Scientist: This site on an MPN domain-containing protein combines hydrophobic helix surfaces, scattered charges and an exposed strand edge. How does a 72-residue minibinder cover the greasy parts while satisfying the polar ones?

The target is: MPSELSTTQVIVNPLVLISVVDHFNREGKIGNQKRVVGVLLGFWRAKGVLDVSNSFAVPFDEDDKDKSVWFLDHDYLENMYGMFKKLSPRERVVGWYHTGPKLCQNDIAINELIRRYCPNSVLVIIDAKPKYFGPPTEAYIAVEEVHDDGSPTSKTFEHVPSKVVLSNYANFFTKER

The starting binder is: FAGKSVPQLRKFFRDVSRDFSRLVREFKAKYPDNKALRQTGDEVDMNLEDPYVFALFKQMKAAYRRNLAKLQ

Structure prediction before any mutation:
């Protein structure tokens, strides 16, 4: 039976937040102020409840002037995903992230690329400078937007509740020792 | 993570996860009255608006960085 295709809640492991913040800071030290883009790994814990348990950054570039011009290093992504599948076979690509801070025009197109790996892909915007106020994550799913009679539909992002929770059950790496 | 082997990455993530679990246990023991630290059993709601949770988060960041330095 196919599961419900919509995600209703996103639970992000602090490892993901910490690793993304660390990578963003390292890029900042070498003068790169552009957003960081990467892949989210995880599994659906229950119907509609997505558990995002790990992540890795993927080389990404975009044109400041022409927002339709962008590059995501697909070969790097596939190589790294192969490695992460060996590390934790239960985790799959469940979506992607960037450090935003806001949704960008390109994000629908990038999301369609990620849907090659996961049809129910989630976009999570991760706050690269966490502070006392404001959520550390903002999650979105792409939904069909109907325009005209019989005309091609388009996609837009719909917000999904998210939070950062550490769970001891998901510590797959330590249980083998 | 470029240039690292699967065994190297496995050790890194195991060590990070172990350190995270240790820090959670220490904070739960030190602050038994904190809502975010006591209500979820083995889980911690990382509500960064709570100063004790934020302190935990900062120590987890330090542990992550220490383990990353070993991966070199």
């Amino acid at each position: 039976m196919p599961s419900e295709l919509s995600t209703t809640q996103v639970i992000v492991n602090p490892l993901v937040l910490i690793s993304v913040v660390d990578h963003f800071n390292r890029e900042g030290k070498i003068g790169n102020q552009k957003r960081v883009v990467g892949v989210l790994l995880g599994f659906w814990r229950a119907k509609g409840v997505l558990d995002v348990s790990n992540s890795f950054a993927v080389p990404f570039d975009e044109d400041d002037k022409d927002k339709s011009v962008w590059f995501l290093d697909h070969d790097y992504l596939e190589n790294m995903y192969g490695m992460f599948k060996k590390l934790s076979p239960r985790e799959r690509v469940v979506g992607w992230y960037h450090t935003g801070p806001k949704l960008c025009q390109n994000d629908i197109a990038i999301n369609e690329l990620i849907r090659r790996y996961c049809p129910n892909s989630v976009l999570v915007i991760i706050d690269a400078k966490p502070k006392y106020f404001g959520p550390p994550t903002e999650a979105y799913i792409a939904v069909e937007e109907v325009h005209d009679d019989g005309s091609p539909t388009s996609k837009t992002f719909e917000h999904v509740p998210s939070k950062v929770v550490l769970s001891n059950y998901a510590n797959f790496f330590t249980k083998e020792r | 993570f470029a240039g690292k082997s699967v065994p190297q990455l496995r050790k890194f993530f195991r060590d990070v996860s172990r350190d995270f679990s240790r820090l959670v246990r220490e904070f739960k023991a030190k602050y038994p009255d904190n809502k975010a630290l006591r209500q979820t059993g083995d889980e911690v709601d990382m509500n960064l608006e709570d100063p004790y949770v934020f302190a935990l988060f900062k120590q987890m960041k330090a542990a992550y960085r220490r383990n990353l330095a070993k991966l070199q």

Colleague: It uses two helices and a strand that pairs with the target's edge. All structures here are computed, so every effect on binding is a prediction, not a measurement. Each variant is compared with the reference, the best design so far.

Scientist: What about L48N? Binder Leu48, in a loop, grazes target Pro130, Lys131 and Tyr132.

Colleague: Predicted binding is about the same, so the start remains the reference. Asn48 has no lasting contact, while binder Asn47 gains target Pro136 and Lys163. The leucine probably contributes little here.

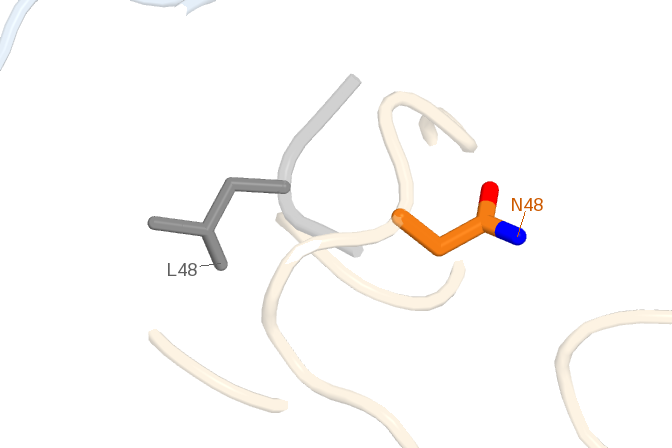
L48N with the old binder laid onto the new pose, old side chain gray and new orange; target residues, blue elsewhere, are too distant to draw. Dashes in these pictures mark polar contacts in a single prediction; some don't hold up in repeat predictions, and the text doesn't count them.

Scientist: In R10Q, binder Arg10 of the first helix starts out against target Leu87, hydrogen-bonded to the Lys86 backbone.

Colleague: The modelled interaction holds level. Gln10 keeps the Leu87 contact without the hydrogen bond, suggesting that bond is dispensable.

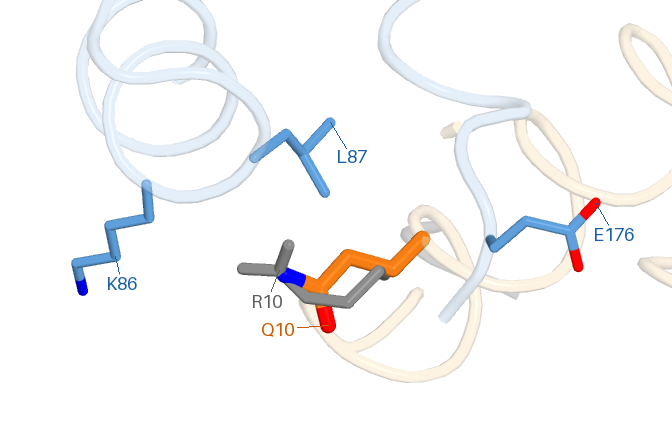
R10Q with target Lys86, Leu87 and Glu176.

Scientist: And K4H? Binder Lys4, in a loop, just brushes target Met83.

Colleague: Predicted binding hardly moves. His4 brushes the same residue, as seems reasonable for a peripheral position.

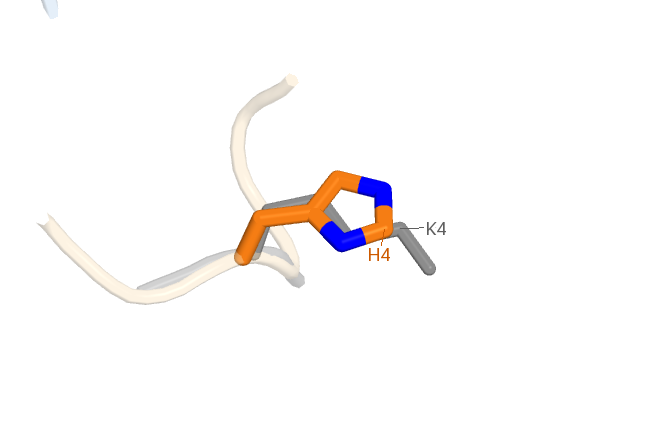
K4H, with no target residue near enough to draw.

Scientist: F54V and F57D come together in the binder's second helix. Phe54 skims target Pro130, and Phe57 rests on target Leu17, Ile18 and Pro130.

Colleague: The variant is expected to bind about equally well. Val54 has no stable contact, and Asp57 only grazes Ile18. New contacts from binder Val6 and Arg10 might compensate for the lost rings.

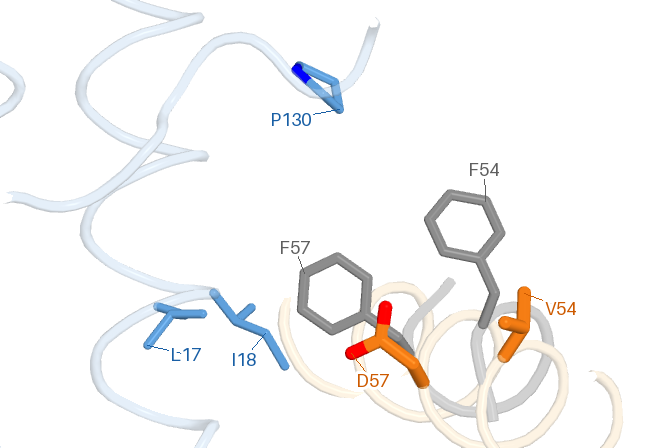
F57D and F54V with target Leu17, Ile18 and Pro130.

Scientist: What of L9I with E49K? Binder Leu9, in the first helix, lies against target Leu87, while loop residue Glu49 skims target Tyr132, Phe133 and Gly134.

Colleague: There is no real change in predicted binding. Ile9 reaches target Met83 as well as Leu87, and Lys49 grazes Phe133. Binder Phe1 loses target Met80 and Phe84, so gains and losses may cancel.

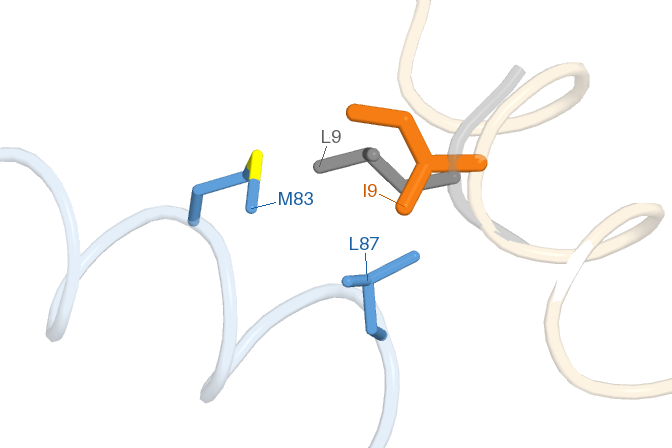
L9I with target Met83 and Leu87.

Scientist: R10Y replaces the binder arginine beside target Lys86 and Leu87, and comes with K61I, where a second-helix lysine leans on target Ile18.

Colleague: That is a comparable predicted binder. Tyr10 meets target Leu87 and Phe173, and Ile61 keeps Ile18. Both positions seem able to supply their packing through different side chains.

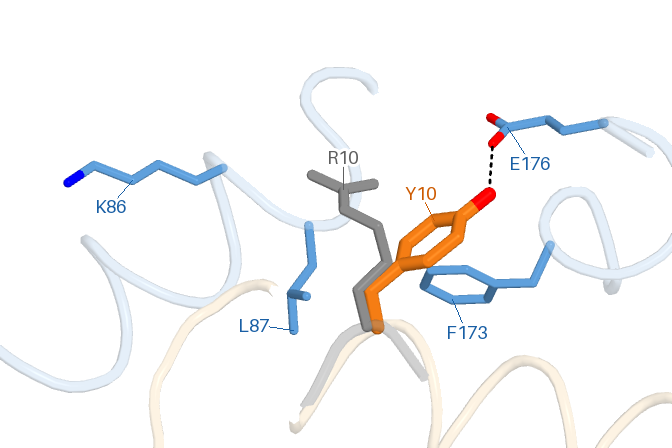
R10Y with target Lys86, Leu87, Phe173 and Glu176.

Scientist: And E49K alone, where the binder's glutamate skims the target loop around Phe133?

Colleague: Predicted binding stays level. Lys49 only brushes Phe133, and the tolerated reversal suggests that charge matters little there.

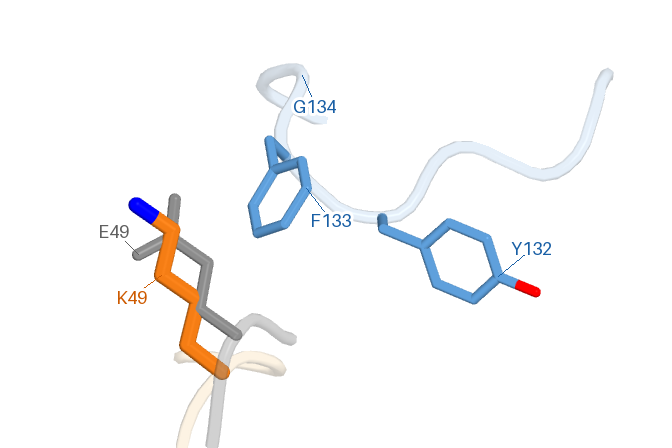
E49K with target Tyr132, Phe133 and Gly134.

Scientist: E49S shortens that same lightly touching glutamate.

Colleague: The modelled interaction is essentially unchanged. Binder Ser49 hydrogen-bonds to the target's Tyr132 backbone, perhaps merely replacing a bond to water.

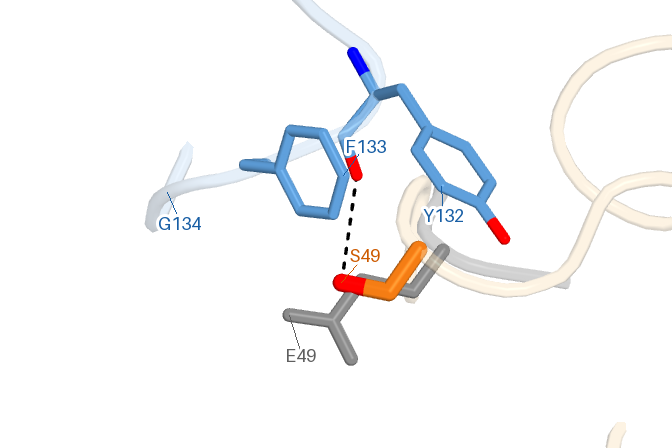
E49S with target Tyr132, Phe133 and Gly134.

Scientist: What does E43L do? Glu43, on the binder's pairing strand, forms a salt bridge with target Arg45 and touches Val165 and Ser167.

Colleague: Expected binding is similar, and the start is still the reference. Leu43 keeps Val165 and Ser167 without the bridge. Exposed ion pairs often yield little net benefit, which may apply here.

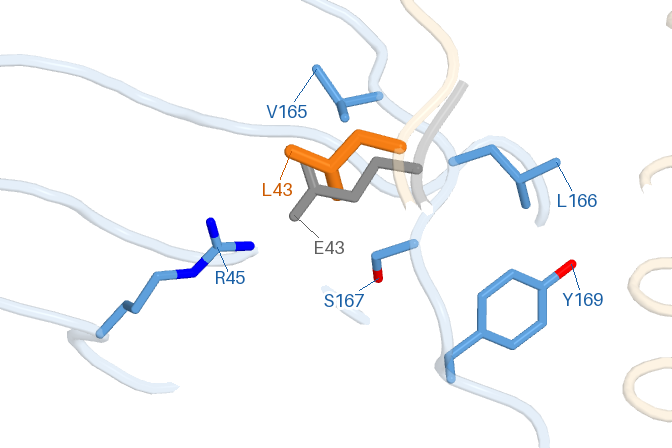
E43L with target Arg45, Val165, Leu166, Ser167 and Tyr169.

Scientist: F13Y adds a hydroxyl in the first helix, where binder Phe13 sits among target Leu15, Asn54, Phe84, Leu87 and Phe173.

Colleague: Predicted binding is far stronger, and this becomes the reference. Tyr13 retains most of that packing and hydrogen-bonds to Asn54. Tyrosine plausibly suits a hydrophobic pocket containing a polar amide. A new salt bridge from binder Asp45 to target Lys163 may also contribute.

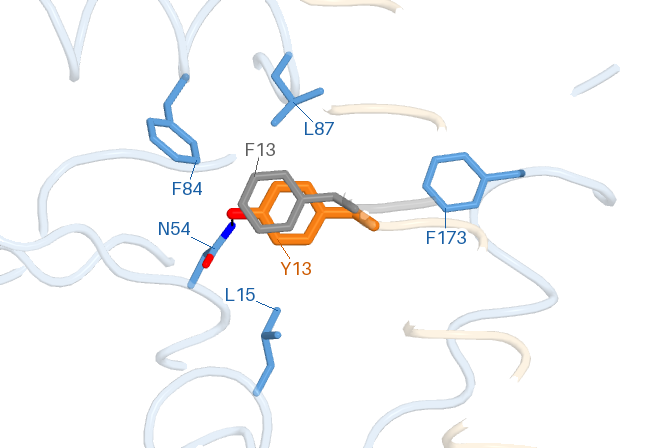
F13Y with target Leu15, Asn54, Phe84, Leu87 and Phe173.

Scientist: How about K4M with D45A? Binder Lys4 grazes target Met83, and Asp45, on the strand, makes that bridge to Lys163.

Colleague: This is a far poorer predicted binder and is dropped. Its placement is too uncertain for contacts to be read. Losing the bridge is a possible cause, but neither substitution is isolated.

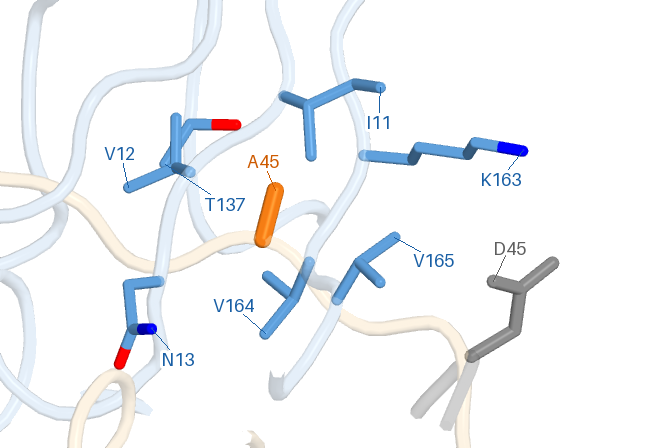
D45A laid onto the earlier design's pose, with target residues including Lys163, Val164 and Val165.

Scientist: In M46F, the binder's strand methionine touches target Pro14 and pairs, backbone to backbone, with Val164.

Colleague: The modelled interaction gets weaker, so Met46 stays. Phe46 keeps both contacts and adds packing against target Val164 and Leu166, but binder Phe20 loses Leu166. The rigid ring may compete with its neighbour where flexible methionine fits.

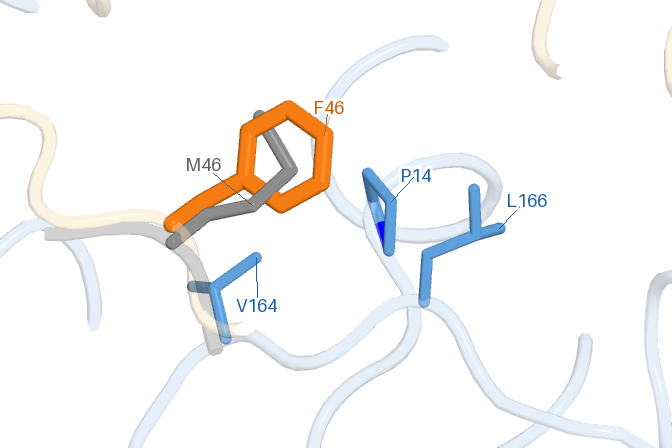
M46F with target Pro14, Val164 and Leu166.

Scientist: And S21A with L48F? Binder Ser21, in the first helix, brushes target Asn168, and Leu48 now rests on target Pro136.

Colleague: Predicted binding is weaker, and neither is kept. Ala21 grazes target Tyr169, and Phe48 adds target Leu17. However, binder Tyr13 loses its hydrogen bond, and binder Arg14 and Phe20 lose target Phe173 and Leu166, respectively. The pair may shift the overall fit.

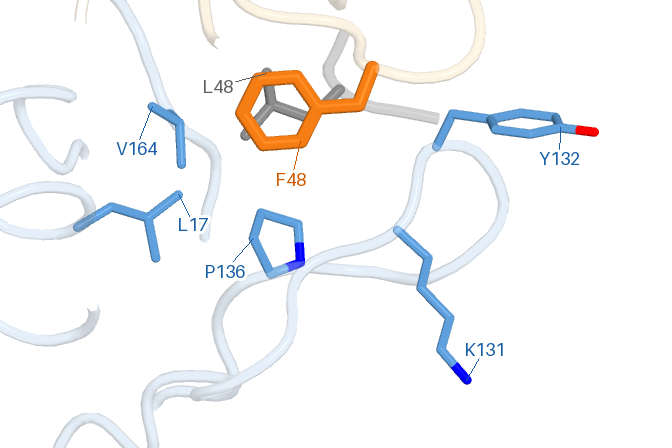
L48F with target Leu17, Lys131, Tyr132, Pro136 and Val164.

Scientist: What about F1M with S17D? In the reference, neither the binder's terminal Phe1 nor its first-helix Ser17 holds a lasting target contact.

Colleague: The variant is expected to be a stronger binder, and both carry forward. Met1 grazes target Met80, and Asp17 settles against target Ala170. Binder Asp42 also gains a hydrogen bond to target Asn168, so a closer fit there may help, though credit cannot be divided. The Tyr13 hydrogen bond and Asp45 bridge both disappear, which cautions against explaining earlier outcomes by those alone.

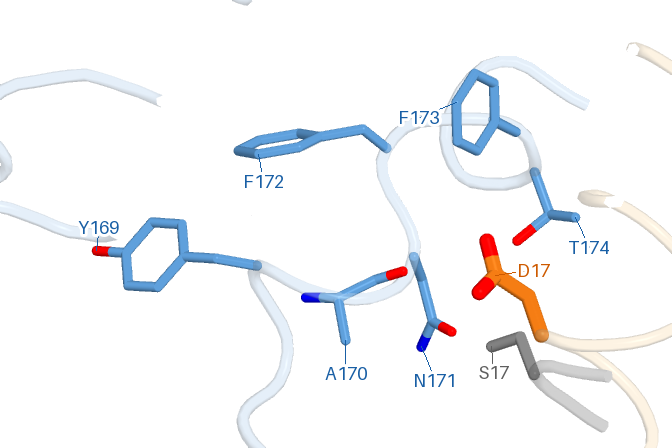
S17D with target Tyr169, Ala170, Asn171, Phe172, Phe173 and Thr174.

Scientist: F57Y alters the binder's second-helix ring, which currently lies on target Leu17 and Ile18.

Colleague: The modelled interaction gets stronger, making this the reference. Tyr57 touches the same residues, so its own contacts don't explain the gain. Farther away, binder Arg10 gains hydrogen bonds to the target backbone at Leu87 and Phe173, while binder Val6 and Tyr13 lose some packing.

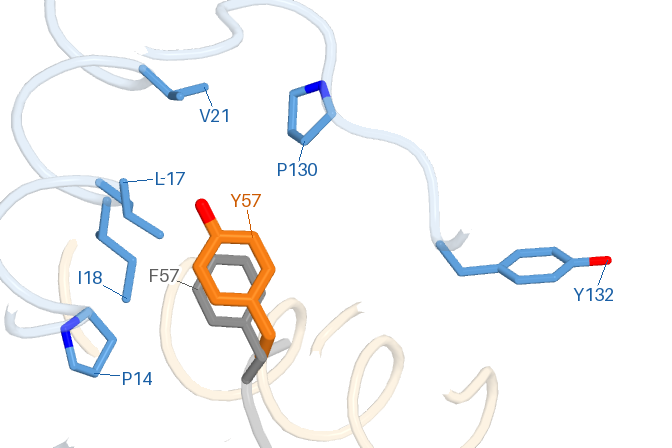
F57Y with target Pro14, Leu17, Ile18, Val21, Pro130 and Tyr132.

Scientist: Which design comes out best overall?

Colleague: The one carrying F1M, F13Y, S17D and F57Y. It is a far better predicted binder than the start, with a confidently modelled interface.

Its sequence is: MAGKSVPQLRKFYRDVDRDFSRLVREFKAKYPDNKALRQTGDEVDMNLEDPYVFALYKQMKAAYRRNLAKLQ

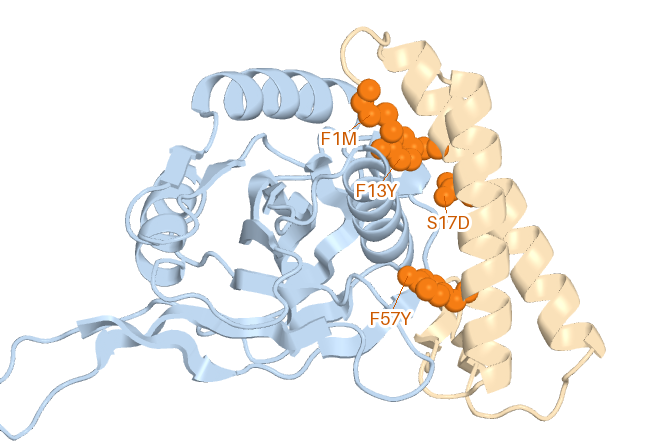
The final complex, target pale blue and binder pale orange, with side chains that differ from the start as orange spheres.

Scientist: So what does this target want from a binder?

Colleague: On the binder's first helix, the predictions most clearly favor Tyr13. In the final model its ring meets target Leu15, Leu87, Tyr169 and Phe173, and its hydrogen bond to Asn54 is present. Binder Val6, Leu9 and Arg10 surround target Leu87. Asp17, favored together with Met1, hydrogen-bonds to the target backbone at Tyr169 and Ala170.

Along the strand, the models pair binder Val44 and Met46 with the backbones of target Leu166 and Val164, and place Asp45 opposite target Lys163. On the second helix, they favor Tyr57 over target Leu17 and Ile18, with binder Met60 and Tyr64 covering adjoining surface, though those two are never varied.

Binder positions 10, 43 and 49 appear tolerant in the starting design. The predictions argue against phenylalanine at 46 and against the pairs K4M with D45A and S21A with L48F. They favor a hydroxyl on the rings already seated at 13 and 57 over new aromatic bulk around the strand.